# Side-chain changes in a minibinder against serine O-acetyltransferase

The target was serine O-acetyltransferase from Lactobacillaceae.

Target sequence: MFILKETKDKIKADWYRYEEKDFSLLRVLFKVLIKTYISPSAVSFAFLFWLRLYQNKNLLLKVLSRYKLARFSLKYGVDISRNARIGKGAYFPHATVGLVLRGNVVIGKNLTCLHGVTIGNNGKTSHGYTRLGDNCFIGAGAKIFGNVSIGNNVTIGGGAVVVSDLPDGVTVVGVPARIVSHEITVKG

Starting binder sequence: NKYIEKMKEYAEYLKSKGDEEAKEILEEIELMIEVLEKYPKLFTEEKIFIIYIFSKVLYEEYLQ

The predicted pose of the binder on its target:
């Protein structure tokens, strides 16, 4: 229960980024096993589902999910490290189209990540991490290279190429990415 | 189907226990069984096996 509960909590948080219907394990399994034939958003949810199971301590879930993740790579042309750590409540609205997450990637809660995004080390022998905080938005076609540290509540514009650390609350655009605004503050 | 029969065995055991954790897991497993039996053409053998794995993990976590 404790081990499955932790993974279930992550999947539940992901579920509510995709669906208004109440979470249940059966609804999740139906989306993952059946709706992937007819829904692009079901594909990216299924990817998250198998990734979270792969990172569970239960050996049976790990073996099953390893197989399913391998088939995702073959079927959808996606290249994602099984060791990528993505906080709960992740949302990939355009399936896994063009998604590449390689290297030591750690991302906080409530990620929104559009299609065509690449996150990876810039060097082959890098020992560091690419880190993003909570509540980040990554626009379509953005690239994040190297061992950069990106804060919370950061918006990365479509097609931006991030090669430097970013503080909390900024919006960046361009190649190379540059800050075009700080924290959007909504008063009352 | 051998996986559905095993899931029914898990359900029967959980019915015998009666505590709140058993009731919650039982509800999930019974709904899985109901859907698998109601829509047999929708669920291939592989999908039944996957659902069975989840019922087995839930059951084993109850047992400790």

All structures and outcomes described here were computed, so each verdict reflects a predicted interface and not a measured affinity.

## Trial 1: K47W+I51W

K47W+I51W was predicted to be severely damaging. In the starting binder's third helix, K47 lay against target L33 and I34, and I51 against target L33. With both tryptophans present, the binder could not be placed reliably on the target. Two indole rings a helical turn apart were probably too bulky for this patch, and the starting design remained the parent sequence.

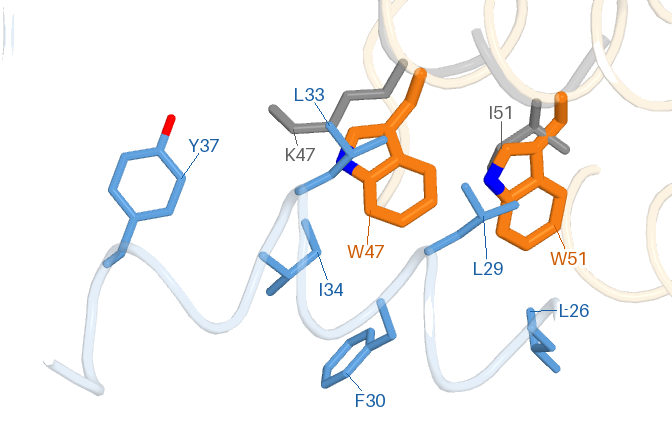
Binder K47W+I51W is shown near target L33, I34 and Y37, with old side chains gray, new ones orange and target residues blue. Throughout, dashed lines are the polar contacts of just the one model drawn; the text counts only contacts that most of the models share.

## Trial 2: E46L+E61W

With E46L+E61W, computed binding went down sharply. Both glutamates sat in the third helix, where E46 formed a salt bridge with target K68 and E61 a hydrogen bond to the backbone of target L4. The variant had no dependable binding geometry. Neither replacement could accept a hydrogen bond as a carboxylate does, so the helix may have lost polar anchors near both ends.

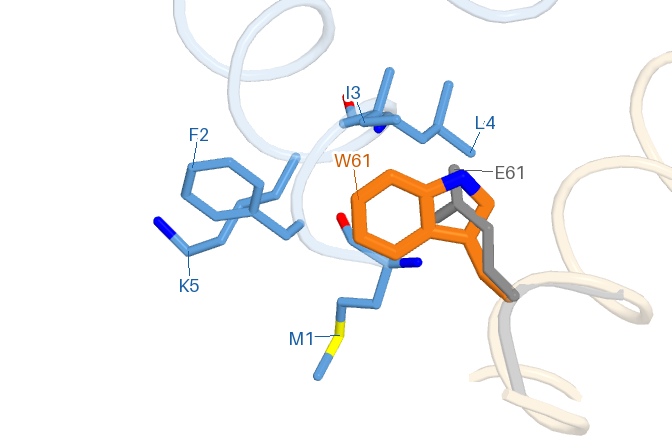
Binder E61W is shown near target F2, I3 and L4, with the variant overlaid on the parent's pose.

## Trial 3: E21V+I50Y

E21V+I50Y gave a much lower predicted affinity. Binder E21, in the second helix, had made no lasting target contact, whereas I50, in the third, rested against target L33 and L64. The modelled complex became uncertain. A large ring with a polar hydroxyl plausibly fitted poorly among these leucines, although valine, a weak helix former, may also have contributed.

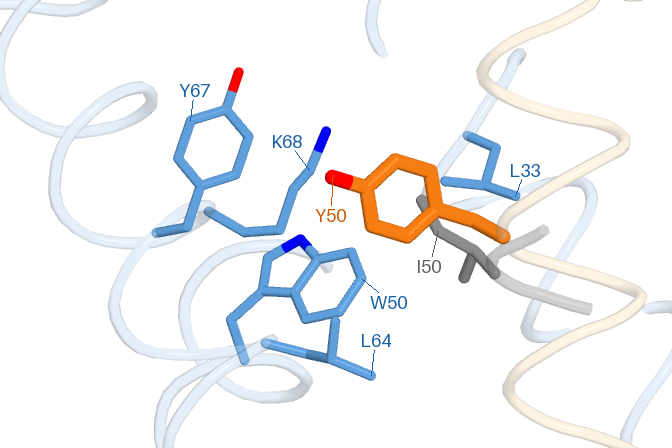
Binder I50Y is shown with target L33, W50, L64, Y67 and K68.

## Trial 4: F54I+Y59F

F54I+Y59F, both in the third helix, was predicted to be advantageous. Binder F54 had reached target L25, L29, F49, L53 and L61, while I54 met only L29. Position 59 had no consistent target contact with either ring.

Elsewhere, binder E28 gained contact with target L25, I50 with target W50, and V57 with target N58. The smaller residue at 54 may have let its neighbours settle closer, though its effect was not isolated. Both changes entered the parent sequence.

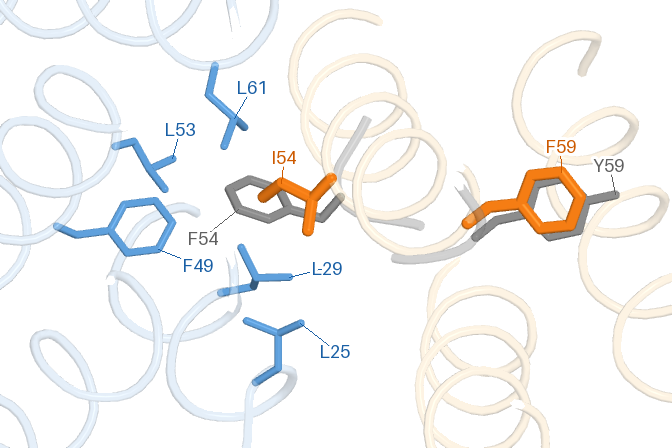
Binder F54I+Y59F is shown with target L25, L29, F49, L53 and L61.

## Trial 5: L42Y+E61K

After L42Y+E61K, computed binding went down. In the loop between the binder's second and third helices, L42 had leaned on target F30, but Y42 only grazed target I34. Binder K61 touched target F2 and L4 without glutamate's hydrogen bond to the L4 backbone, and binder L58 also lost contact with L4. Lysine's inability to accept that bond and the looser loop contact were both plausible causes.

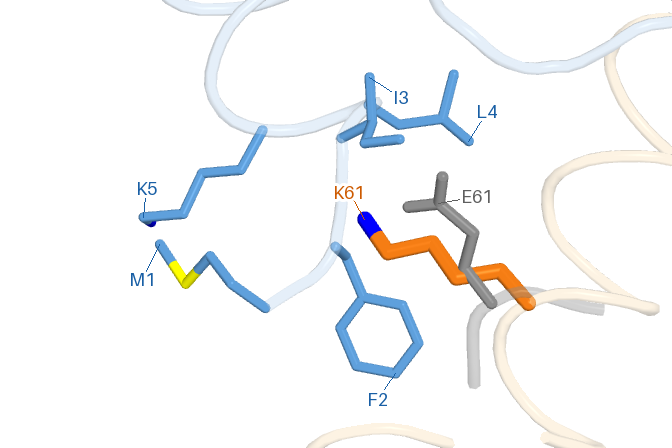
Binder E61K is shown beside target M1 through K5.

## Trial 6: M32I+V35F

For M32I+V35F, both in the second helix, predicted affinity was higher. Binder M32 had contacted target L25 and L29, whereas I32 contacted L25 and L26. Binder F35 kept valine's contact with target L26 and extended to F30, suggesting room for an aromatic ring on this hydrophobic surface.

Binder E28 also gained a hydrogen bond to the target L25 backbone, I51 reached target L29, and I54 shifted from target L29 to L25. The pair was carried forward, with their separate contributions unknown.

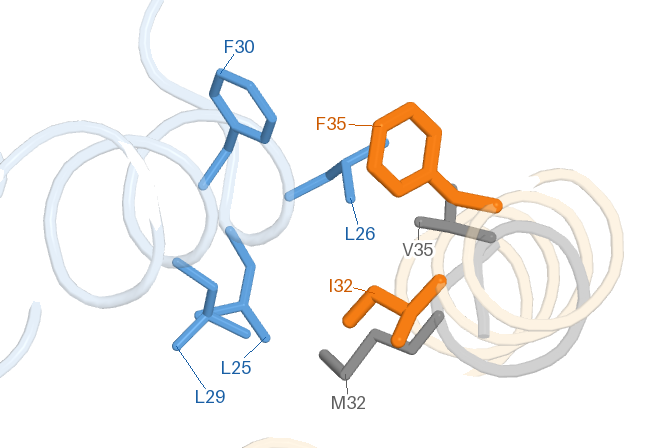
Binder M32I+V35F is shown with target L25, L26, L29 and F30.

## Trial 7: I32A+I54F

I32A+I54F sent computed binding far down. Binder I32 had covered target L25 and L26, but alanine scarcely reached L26. At binder position 54, phenylalanine added target L29, L53 and L61 to isoleucine's partners, L25 and F49, while binder V57 lost target N58 and L60. The ring may have propped the third helix away from the target, but lost packing at position 32 could equally have been responsible.

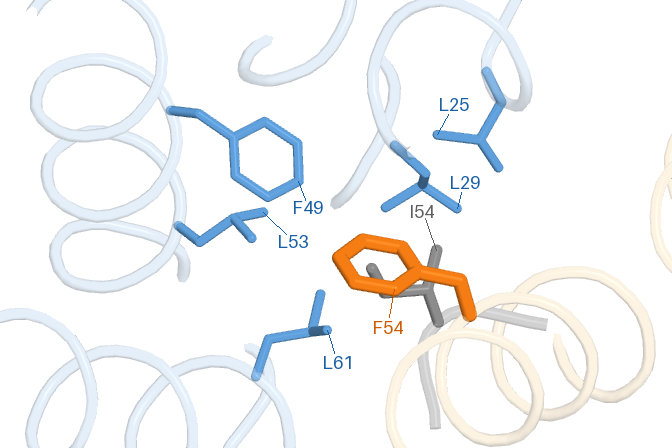
Binder I54F is shown among target L25, L29, F49, L53 and L61.

## Trial 8: I53F+E61I

The third-helix pair I53F+E61I was predicted to be highly damaging. Binder I53 had touched target L64, and E61 had both rested against target L4 and bonded to its backbone. No trustworthy arrangement emerged for the variant. Isoleucine's side chain could not supply that hydrogen bond, and the larger F53 may have crowded the helix face.

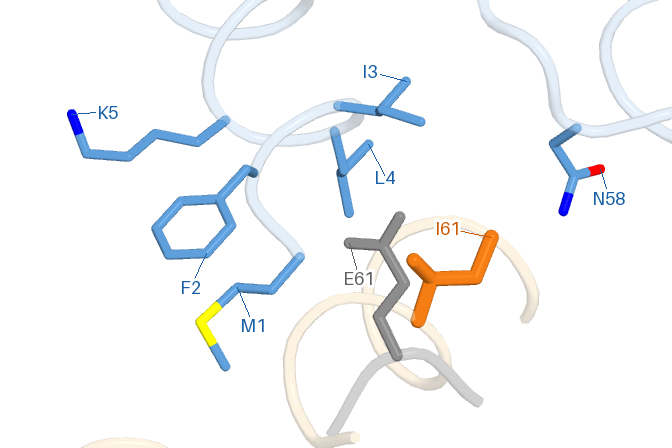
Binder E61I is shown near target F2, I3, L4 and N58.

## Trial 9: E34D+L58I

With E34D+L58I, computed binding went up. Position 34, in the binder's second helix, had no persistent target contact before or after, and position 58, in the third, kept its contact with target L4. Binder K47 gained a hydrogen bond to target Y37, while E28 lost its bond to the target L25 backbone and I54 lost contact with L25. These contacts did not clearly explain the gain. Both changes joined the parent sequence.

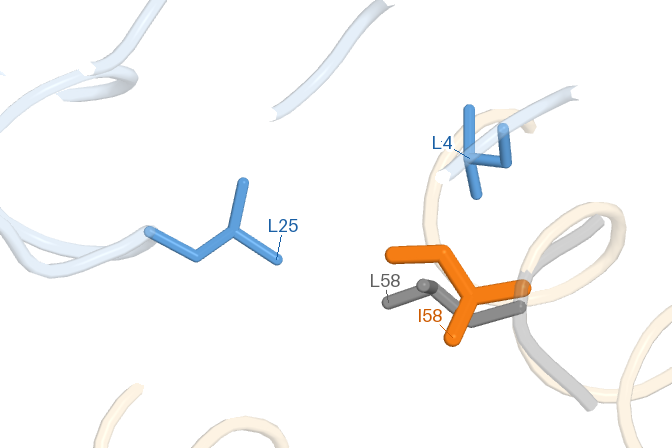
Binder L58I is shown with target L4 and L25.

## Trial 10: V57N+E61K

V57N+E61K left predicted affinity far lower. In the third helix, N57 retained valine's contacts with target N58, L60 and L61 and added a hydrogen bond to N58. Binder E61 had touched target F2 and L4 and bonded to the I3 backbone, but K61 held none of these.

Binder E28 exchanged a salt bridge with target K8 for a bond to the target L25 backbone, K47 lost its packing against target Y37, and I54 gained target L29 and W50. The new contacts apparently could not offset losing the glutamate and setting a polar amide beside leucines.

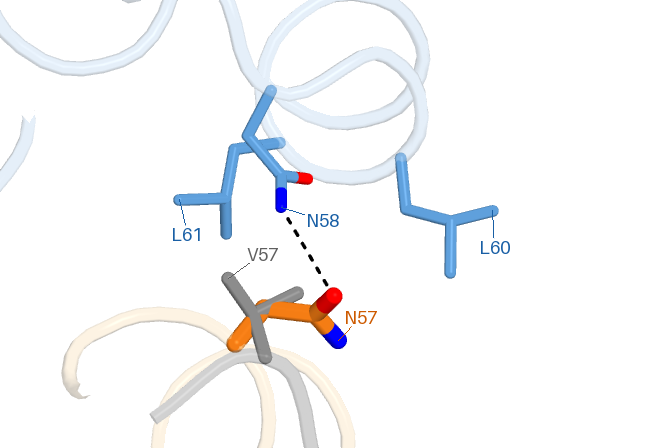
Binder V57N is shown with target N58, L60 and L61.

## Trial 11: I32W+K47M

I32W+K47M was predicted to be strongly damaging. Binder W32 kept target L25 and L26 and added L29. Binder M47 still lay along target L33, I34 and Y37 but lacked lysine's hydrogen bond to Y37. The salt bridge from E28 to target K8 disappeared, as did the contacts of F43 with target I34 and I51 with target L29. Tryptophan may have displaced its neighbours, compounding the loss of the hydrogen bond.

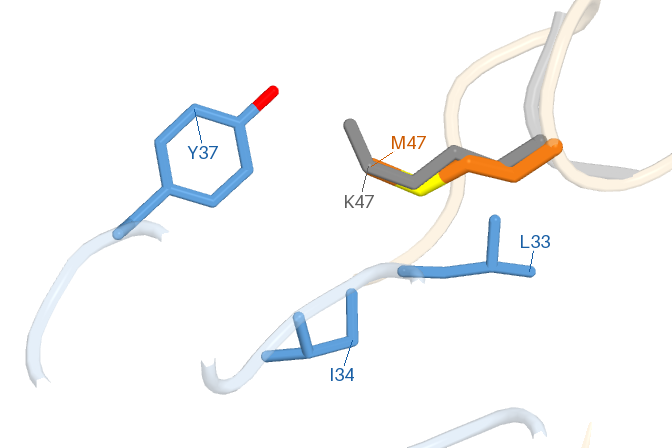
Binder K47M is shown beside target L33, I34 and Y37.

## Trial 12: L42M+I51V

L42M+I51V was predicted to be tolerated, with computed binding essentially unchanged. In the binder loop, M42 settled against target F30 and I34, which leucine had only brushed. The shorter V51 kept target L29 but lost L33. Binder F43 picked up target L33, and E28 bonded to the target L25 backbone. Small gains and losses may have cancelled, and the parent sequence was retained.

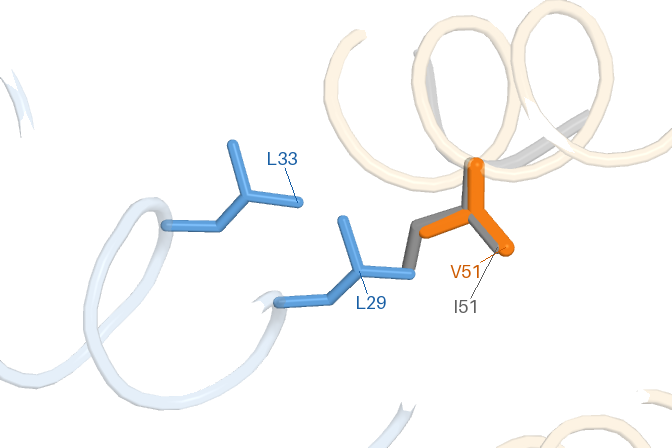
Binder I51V is shown with target L29 and L33.

## Trial 13: E28W+I32A

Under E28W+I32A, both in the second helix, computed binding went down steeply. Binder W28 spread over target L25, L26 and L29 at the cost of the salt bridge to K8, while A32 lost isoleucine's hold on target L25 and L26. In the third helix, I51 lost target L29, I58 lost target L4, and I54 moved from target F49 to L29. The indole apparently did not compensate and may have disturbed the neighbouring helix's fit.

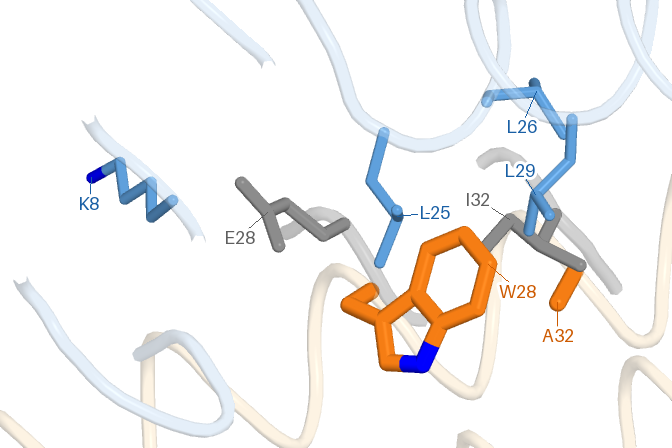
Binder E28W+I32A is shown with target K8, L25, L26 and L29.

## Trial 14: L42S+I58V

For L42S+I58V, predicted affinity was lower. Binder L42 had lightly touched target F30 and I34, and serine kept only a faint contact with I34. Binder V58 still met target L4, as isoleucine had, but K47 no longer packed against target Y37. Both changes removed hydrophobic surface, a possible reason for the decline despite the modest differences in contacts.

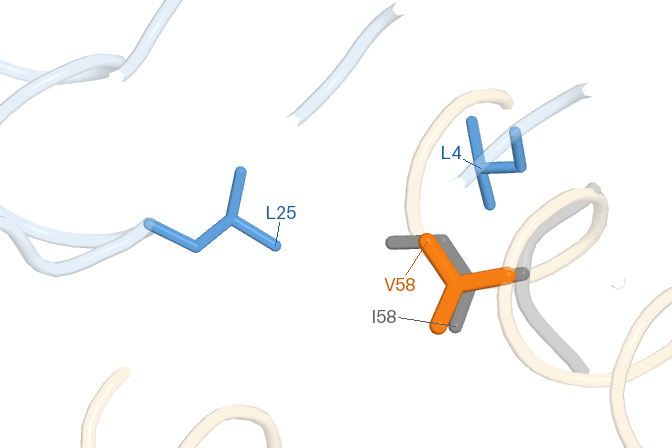
Binder I58V is shown near target L4 and L25.

## Trial 15: L42Y+K47A

L42Y+K47A was predicted to be damaging. Binder Y42 made firmer contact with target F30 than leucine had. Binder A47, however, kept only target L33, giving up I34 and Y37 along with the hydrogen bond to Y37. Shortening the lysine was a likely cause, although tyrosine at 42 had also accompanied a decline in trial 5.

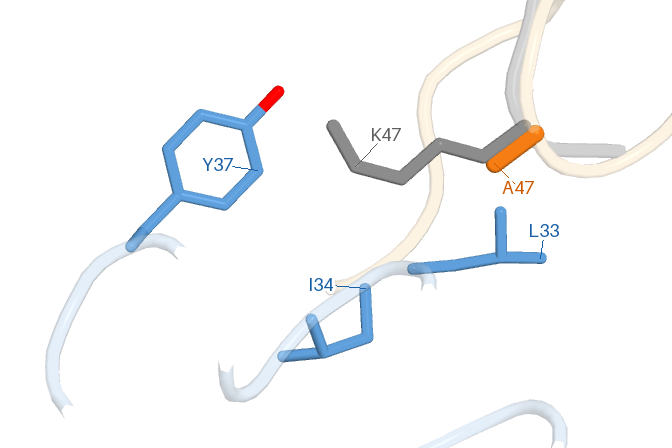
Binder K47A is shown with target L33, I34 and Y37.

## Trial 16: F43S+I53V

F43S+I53V brought computed binding down a long way. Binder F43 had reached from the loop to target I34, and I53 from the third helix to target L64. The variant's position on the target could not be predicted with confidence. Replacing a ring with a small polar group was the more drastic change, but the shorter valine may have shared responsibility.

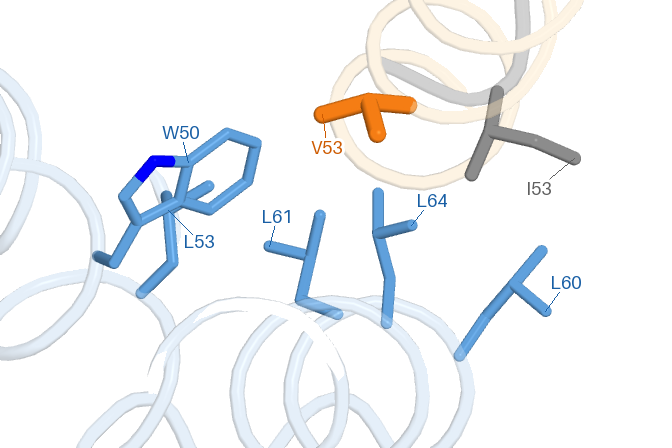
Binder I53V is shown near target L60, L61 and L64, with the variant overlaid on the parent's pose.

## The final design and the target's preferences

The best design came from trial 9 and carried M32I+E34D+V35F+F54I+L58I+Y59F. Its predicted binding was far better than that of the starting design, and its interface was modelled with confidence.

Final binder sequence: NKYIEKMKEYAEYLKSKGDEEAKEILEEIELIIDFLEKYPKLFTEEKIFIIYIISKVIFEEYLQ

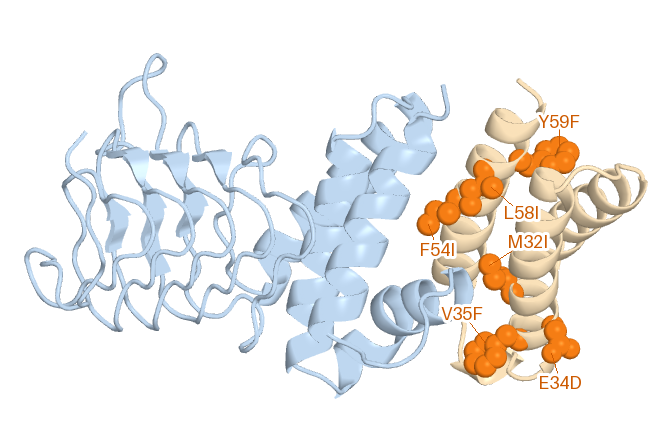
The whole final complex is shown with the target pale blue, the binder pale orange and side chains that differ from the start as orange spheres.

The predictions favored a mostly aliphatic binder face against the target's leucine-rich helices, although the paired changes made each positional preference an inference. In the third helix, I50, I51, I53, I54, V57 and I58 together covered target L4, L29, L33, F49, L60, L61 and L64. In the second, I32 covered target L25 and L26. Aromatic rings suited binder position 35, against target L26 and F30, and loop position 43, against target I34. Leucine or methionine served at binder position 42.

Around this face, the predictions favored keeping charged side chains with specific partners: E28 with target K8, E46 with target K68, K47 with target Y37, and E61 with the target backbone near I3 and L4.

They disfavored variants with tryptophan at binder positions 28, 32, 47 or 51, or aromatic rings at 50, 53 or 54. The same held for alanine at 32 or 47, serine or tyrosine at 42, serine at 43, asparagine at 57, and every tested replacement of E61. A side chain with more contacts of its own often came with losses among its neighbours, so the predictions favored moderate sizes that let both helices fit together against the target.